The target is a Tat pathway signal protein from Brevundimonas. Its binding site is made mostly of β-strands, with a loop and part of a helix to one side, and mixes hydrophobic patches with charged side chains.

Target sequence: MTGGSGGGGGGARQTYIQIGTSTANFSRAGGRRGVLTVETGLDVADTDLHARALQSAPRLRAAYNTVITRVAAGLRGDSPPDVERLARELQAATDQALGRAGARFLLGTVMAF

Starting minibinder, 79 residues: MELIIYNLDDPENPIFPSQDPEYIRKSGKDIVPLPPGKYKIINEDGEEIIVELEEGYALIQDEYDPELDRYIAIRIVRV

Predicted starting complex, target first:
């Protein structure tokens, strides 16, 4: 067992990782450029997975940008993004990038401008 | 249904404040500055409220309901 990870994190240890702001461009009606921004973070109780997530932060940001770019490309100029679906897709990207579940993706503020 | 804030002077730029209480708790309060303008706020029940804001206002999510495990109030305050 990755047993140290299974017994991870007491209540005093910080489990939050700020991944940061991810952005993607999209095309609005009339050809105007739009920008979708998403604030992202993780909460990771398992100690080994937490260390892996910290080391993987650039890879996580790249994976999130891919998801957010795909979501932005699906916007038809004036449709708001589906933030519940976005959160689910970003969670899936987190699990895939880390190679397992256990890191909870936390969706922050989403803005389109 | 999600909480959505539209600036009616720039309606293509909606704001979706976080509704994840763990995000707000772990990252600190989510403070979103609101430029002056006329806003439409659509709450989780689909109700629409129109407000006009002068310079110096921000949205703050800081009232947590532990029974619902979510934030139950969003305040627009002068900062």
């Amino acid at each position: 067992m990755t047993g140290g990870s299974g017994g991870g994190g007491g209540g005093a240890r910080q489990t939050y990782i700020q991944i940061g702001t991810s952005t993607a461009n999209f095309s609005r009606a009339g050809g105007r450029r739009g920008v979708l921004t998403v604030e992202t973070g993780l909460d990771v109780a398992d100690t080994d997975l937490h260390a892996r997530a910290l080391q993987s932060a650039p890879r996580l940001r790249a994976a999130y940008n891919t998801v957010i770019t795909r979501v932005a490309a699906g916007l038809r100029g004036d449709s708001p993004p589906d933030v519940e679906r976005l959160a689910r897709e970003l969670q899936a990207a987190t699990d895939q990038a880390l190679g397992r579940a256990g890191a909870r993706f936390l969706l922050g503020t989403v803005m389109a401008f | 249904m999600e909480l959505i804030i539209y600036n009616l002077d720039d309606p293509e730029n909606p704001i979706f404040p976080s509704q994840d209480p763990e995000y707000i708790r772990k990252s600190g309060k989510d403070i979103v500055p609101l430029p002056p303008g006329k806003y439409k706020i659509i709450n989780e029940d689909g109700e629409e409220i129109i407000v006009e804001l002068e310079e110096g206002y921000a949205l703050i999510q800081d009232e947590y309901d532990p029974e619902l495990d979510r934030y139950i109030a969003i305040r627009i305050v002068r900062v």

All the structures here were predicted, and each effect on binding reflects a computed assessment of the interface rather than a measurement.

At the start, the binder's second strand lay along a target strand, with binder Phe16 hydrogen-bonded backbone to backbone with target Val110. The preceding loop approached target Arg28 and Arg32, while the binder's first helix rested on target Tyr16 and Leu106. Each variant was made by mutating the working design, meaning the best binder up to that point, and was compared with it.

## Variant 1: Asn13 and Tyr23

With serine in place of Asn13 and aspartate in place of Tyr23, predicted affinity fell sharply. Asn13, in the loop, had hydrogen-bonded to target Arg28, and Tyr23, on the first helix, had covered target Leu106, Leu107 and Gly108. The variant could not be placed reliably. A short carboxylate would suit that nonpolar patch poorly, though either mutation may have contributed.

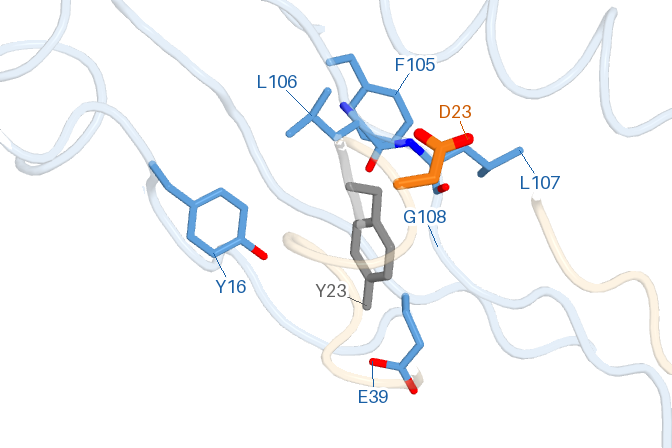
Aspartate (orange) in place of Tyr23 (gray), laid onto the earlier pose, with target residues including Tyr16, Leu106 and Gly108 in blue. Throughout, dashed lines are the polar contacts of just the one model drawn; the text counts only contacts that most of the models share.

## Variant 2: Tyr23 and Lys26

Asparagine in place of Tyr23 and leucine in place of Lys26 shifted modelled binding unfavorably. Lys26 had reached from the helix to form a salt bridge with target Asp43 and a hydrogen bond with target Thr15. No dependable pose emerged, but leucine can make neither interaction, and asparagine offers much less packing surface than tyrosine.

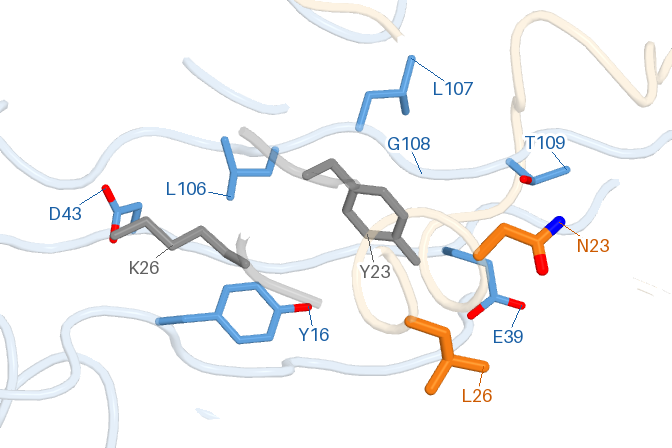
Leucine in place of Lys26 and asparagine in place of Tyr23, overlaid on the earlier pose near target Tyr16, Asp43 and Leu106.

## Variant 3: Glu22 and Lys26

For predicted binding, tyrosine in place of Glu22 with glutamine in place of Lys26 was strongly detrimental. Glu22, also on the helix, had lain against target Arg104 and Leu106, close to the like charge of target Asp43. The binding mode became uncertain. Any relief of that repulsion was perhaps outweighed by losing the lysine's salt bridge.

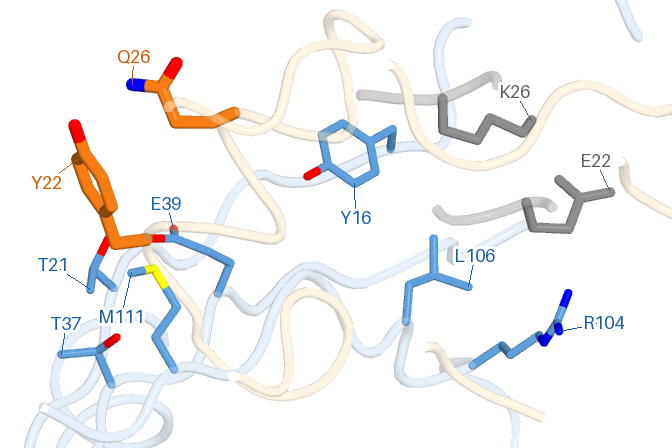
Glutamine in place of Lys26 and tyrosine in place of Glu22, overlaid on the earlier pose with target Tyr16, Arg104 and Leu106.

## Variant 4: Asp20 and Glu22

With glutamate in place of Asp20 and tryptophan in place of Glu22, computed affinity dropped steeply. Asp20, in the loop before the helix, had paired with target Arg104. Glutamate preserves that charge, whereas tryptophan brings a bulky neutral ring beside the same arginine. Without a trustworthy pose, the new contacts could not be read.

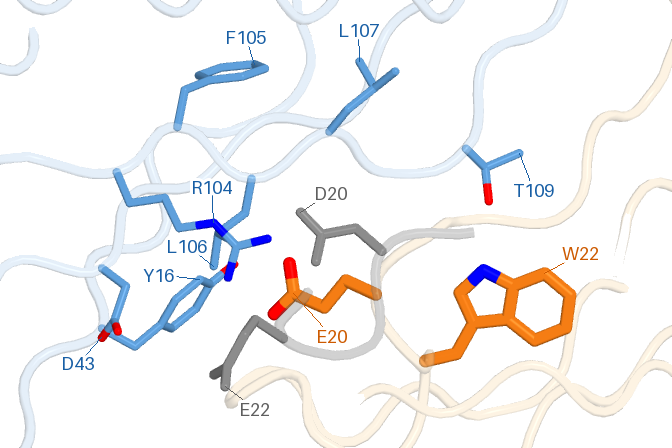
Tryptophan in place of Glu22 and glutamate in place of Asp20, overlaid on the earlier pose near target Asp43, Arg104 and Leu106.

## Variant 5: Asp20

Glutamate in place of Asp20, on its own, shifted predicted binding favorably. The longer side chain kept the salt bridge to target Arg104 and also reached target Leu106, while binder Tyr23 gained a hydrogen bond to target Glu39. The extra methylene probably let it combine charge pairing with packing, and the result points to tryptophan as the trouble in the previous variant. This became the working design.

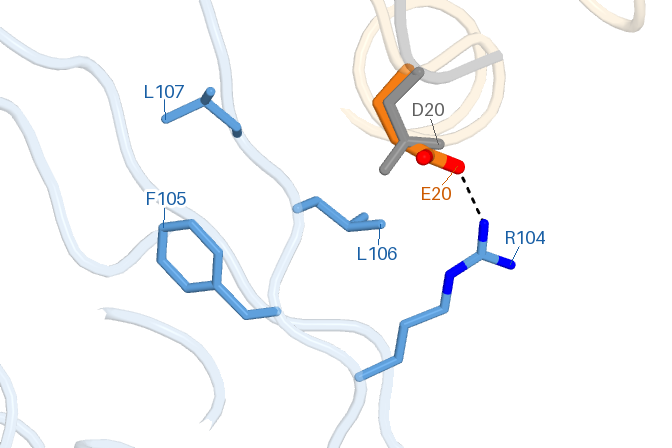
Glutamate in place of Asp20, beside target Arg104, Phe105, Leu106 and Leu107.

## Variant 6: Glu2 and Ser18

Glutamine in place of Glu2 with asparagine in place of Ser18 was highly detrimental to modelled binding. Glu2 had only grazed the target, but Ser18, on the second strand, had sat against target Gly108 and hydrogen-bonded to the backbone of target Leu107. Asparagine may be too large there, although the pose was unresolved and the mutations were not separated.

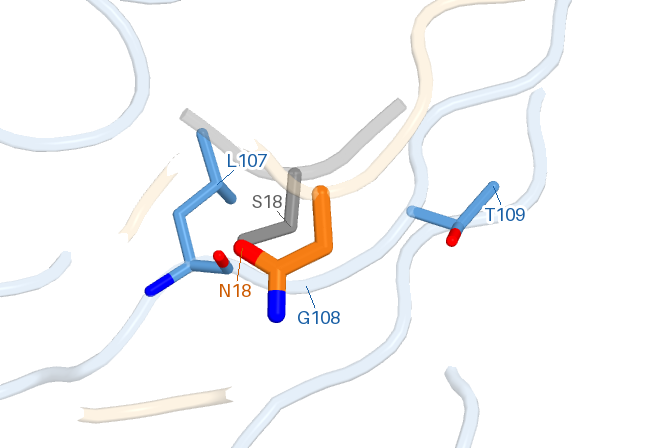
Asparagine in place of Ser18, beside target Leu107, Gly108 and Thr109.

## Variant 7: Gln61

With phenylalanine in place of Gln61, predicted affinity fell a long way. Gln61, on the fifth strand, had made no persistent contact with the target, and the variant had no convincing pose. The contacts do not explain this loss.

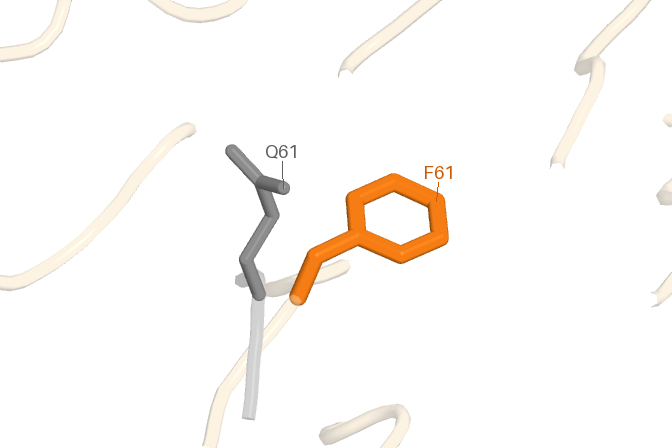
Phenylalanine in place of Gln61, overlaid on the earlier pose, with no target residue near enough to draw.

## Variant 8: Pro14 and Lys26

Isoleucine in place of Pro14 and tryptophan in place of Lys26 moved computed binding far in the unfavorable direction. Pro14 had rested on target Ala112 and shared a backbone hydrogen bond with it. The binder's placement became unreliable, plausibly because the loop lost rigidity, the helix lost its charge pairing with target Asp43, or both.

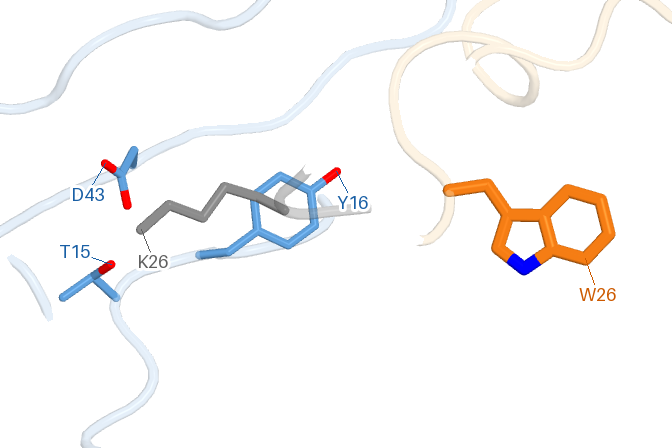
Tryptophan in place of Lys26, overlaid on the earlier pose near target Thr15, Tyr16 and Asp43.

## Variant 9: Lys26 and Asp30

For expected binding, tryptophan in place of Lys26 with tyrosine in place of Asp30 was severely detrimental. Asp30 was a loop residue with no lasting target contact. Again no clear pose was found, and suspicion falls on the lysine's lost hold on target Thr15 and Asp43, though that mutation was never made alone.

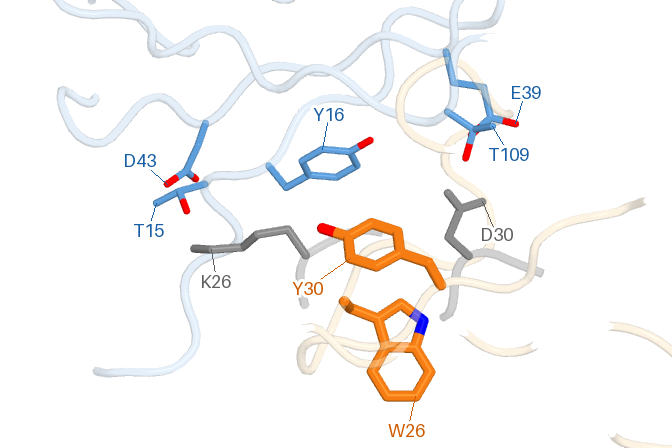
Tryptophan in place of Lys26 and tyrosine in place of Asp30, overlaid on the earlier pose with target Tyr16, Glu39, Asp43 and Thr109.

## Variant 10: Phe16 and Glu22

With leucine in place of Phe16 and alanine in place of Glu22, modelled affinity declined sharply. The phenylalanine had nestled among target Pro80, Pro81, Val83 and Val110, and Glu22 had leaned on target Leu106. Both replacements are smaller, so lost packing is a reasonable guess, but the complex was too uncertain to confirm it.

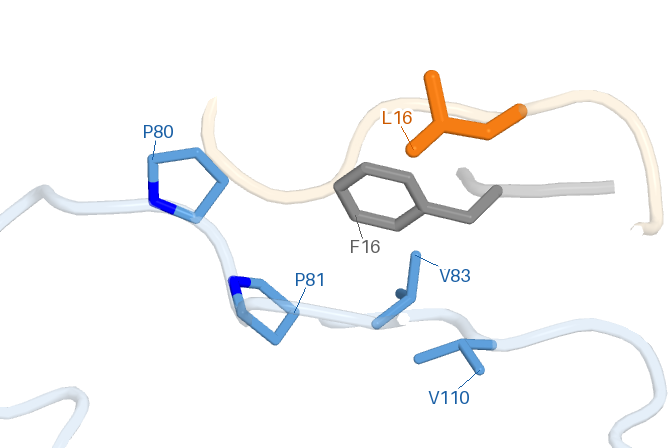
Leucine in place of Phe16, overlaid on the earlier pose among target Pro80, Pro81, Val83 and Val110.

## Variant 11: Pro17 and Gln61

Valine in place of Pro17 and phenylalanine in place of Gln61 shifted predicted binding strongly for the better. Pro17, on the second strand, had just brushed target Thr109, whereas valine packed against target Met111. The binder repositioned, gaining contacts with target Arg28 and Arg32 while its Phe16 gave up the backbone bond to target Val110.

Phe61 made no consistent target contact and had been harmful alone, so valine is the likely source of the gain. Its β-branched side chain favors a strand, and it restores the backbone NH that proline lacks. Both mutations entered the working design.

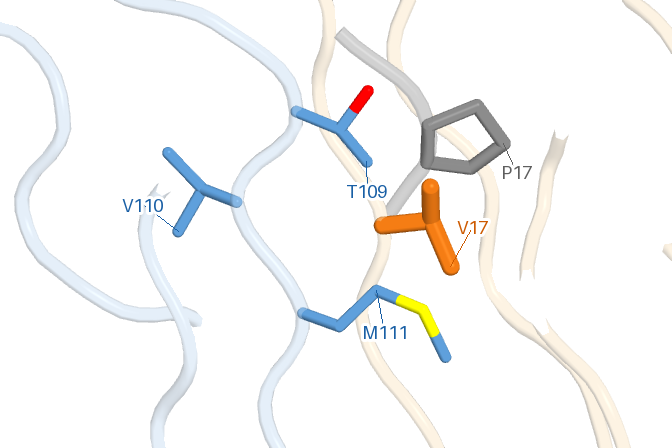
Valine in place of Pro17, with the old binder laid onto the new pose beside target Thr109, Val110 and Met111.

## Variant 12: Asn13 and Glu20

Aspartate in place of Asn13 with glycine in place of Glu20 was beneficial for computed binding. Asn13 had hydrogen-bonded to target Arg28; aspartate stayed against that residue and formed a salt bridge with target Arg32. Binder Glu12 also paired with that arginine, while binder Asp10 let go of it.

Glu20 had been left with only marginal contact after the repositioning, and glycine likewise skimmed the surface. An acidic loop facing arginines is the more obvious explanation, though the glycine may have helped too. Both mutations were carried forward.

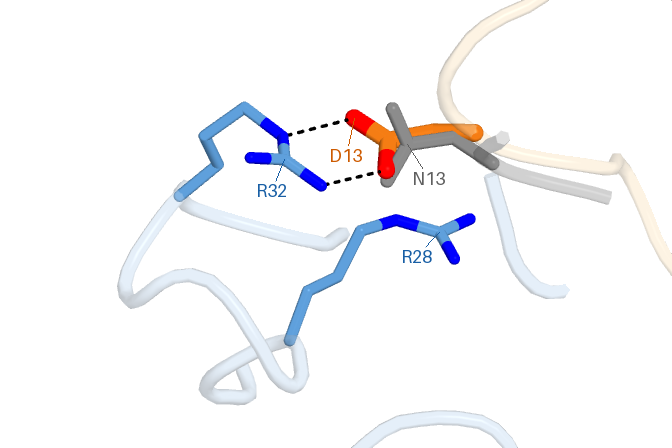
Aspartate in place of Asn13, beside target Arg28 and Arg32.

## Variant 13: Glu22 and Leu34

With isoleucine in place of Glu22 and asparagine in place of Leu34, predicted affinity dropped heavily. By now Glu22 formed a salt bridge with target Arg104, while Leu34, in a loop, scarcely reached target Met111. The variant had no well-defined pose. Losing the acid may have been especially costly with the one at binder position 20 already gone.

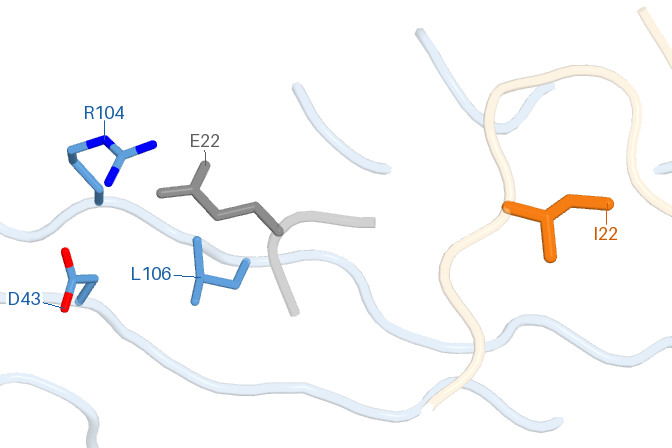
Isoleucine in place of Glu22, overlaid on the earlier pose near target Asp43, Arg104 and Leu106.

## Variant 14: Tyr23 and Lys26

Glutamate in place of Tyr23 and valine in place of Lys26 shifted modelled binding very unfavorably. Tyr23 had spread across target Tyr16, Glu39 to Gly41 and Leu106 to Gly108, and glutamate held on to none of them. Valine only grazed target Tyr16 and could not pair with target Asp43. The binder moved, as one might expect of a helix that had lost its anchors.

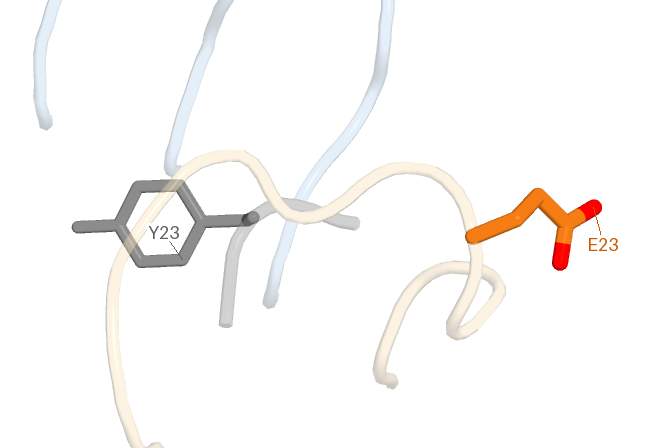
Glutamate in place of Tyr23, with the old binder laid onto the new pose and no target residue close enough to draw.

## Variant 15: Tyr23

For predicted binding, arginine in place of Tyr23 was strongly detrimental. Arginine made a salt bridge with target Glu39 and hydrogen bonds to that residue's backbone and to target Tyr16, yet lost the ring's packing on target Thr40, Gly41, Leu106 and Leu107. Target glycines leave room for a flat ring to lie close to the strands, and the new polar bonds apparently could not replace that fit.

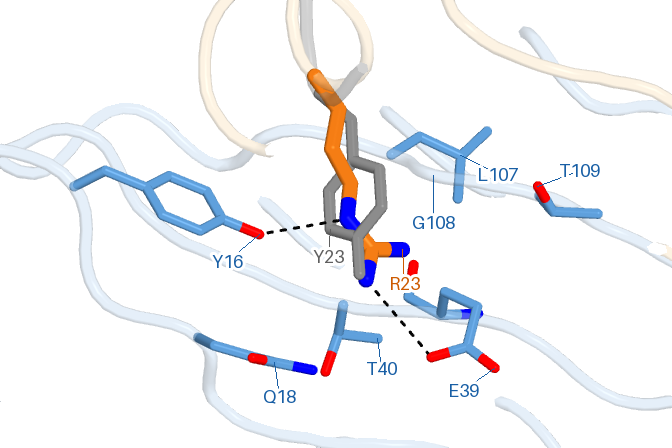
Arginine in place of Tyr23, with target residues including Tyr16, Glu39 and Gly108.

## Variant 16: Tyr23 and Leu34

With asparagine in place of Tyr23 and histidine in place of Leu34, expected affinity fell steeply. Neither new residue stayed in contact with the target, the pose changed, and binder Lys26 came off target Tyr16. Since Leu34 had been peripheral, the missing aromatic surface seems the likelier cause.

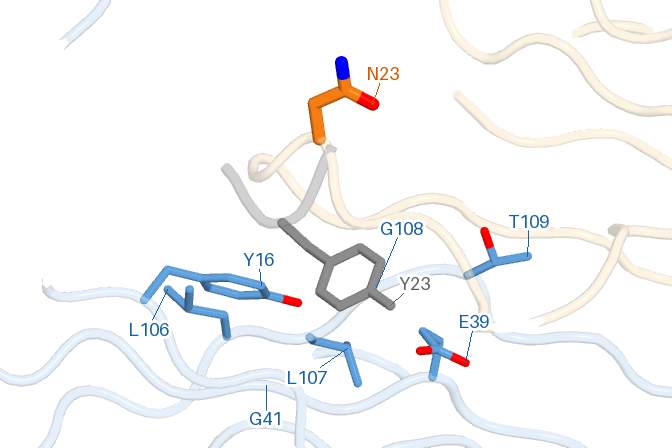
Asparagine in place of Tyr23, with target Tyr16, Glu39, Gly41 and Leu106 to Thr109.

## Variant 17: Val17

Tryptophan in place of Val17 shifted computed binding sharply for the worse. The indole kept valine's contact with target Met111 and added target Thr109, but binder Tyr23 lost its packing against target Tyr16, Thr40 and Leu106. Extra bulk on the strand may have disturbed the seating of the helix.

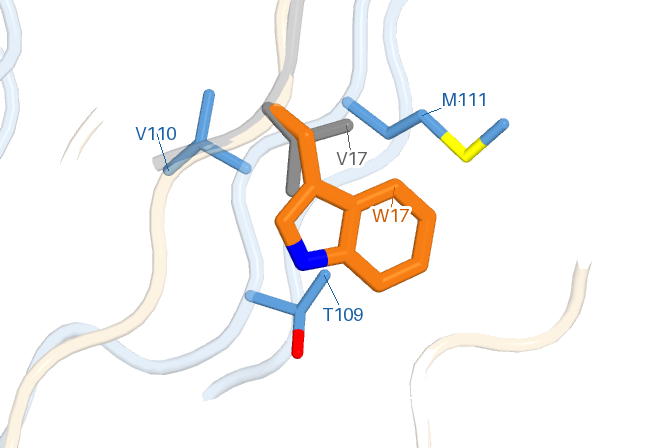
Tryptophan in place of Val17, beside target Thr109, Val110 and Met111.

## Variant 18: Phe16

Lysine in place of Phe16 was highly detrimental to predicted binding. The backbone hydrogen bond that this position now made with target Ala112 survived, but packing against target Pro80, Pro81 and Val83 disappeared. That argues for the importance of the ring itself, whose flat face suits prolines much better than a flexible, charged chain does.

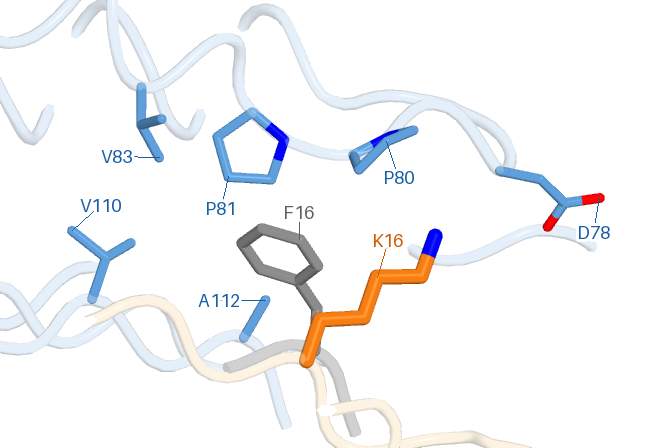
Lysine in place of Phe16, with target residues including Pro80, Pro81, Val83 and Ala112.

## The resulting design and the target's preferences

The best design was variant 12, predicted to bind far better than the starting minibinder. It carried aspartate in place of Asn13, valine in place of Pro17, glycine in place of Asp20 and phenylalanine in place of Gln61.

Final sequence: MELIIYNLDDPEDPIFVSQGPEYIRKSGKDIVPLPPGKYKIINEDGEEIIVELEEGYALIFDEYDPELDRYIAIRIVRV

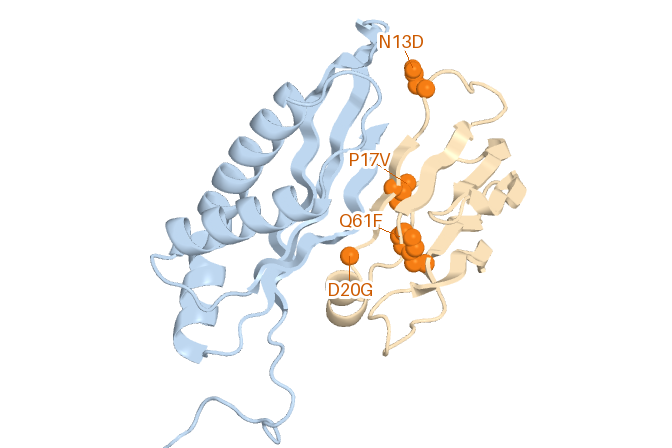
The whole final complex, with the target pale blue, the binder pale orange and side chains that differ from the start as orange spheres.

The predictions favor a binder strand that pairs with the target's backbone at Val110 and Ala112, here through binder Ser18 and Phe16. On that strand they favor phenylalanine at position 16 for the target's Pro80, Pro81 and Val83 patch, and a compact, strand-forming valine at 17 against target Met111, rather than proline or tryptophan.

On the binder's helix they favor tyrosine at 23, lying over target Gly41 and Gly108 and their neighbors. Every variant with a charged or small polar residue there fared worse. Around this core they favor complementary charges: acids at binder 12 and 13 for target Arg32, glutamate at 22 for target Arg104, and lysine at 26 for target Asp43. These charge preferences are less certain, since they rest on contacts and paired mutations. The changes to avoid, as modelled, are stripping the helix of those charges, crowding the paired strand, and trading either aromatic anchor for a polar side chain, even one that makes new hydrogen bonds.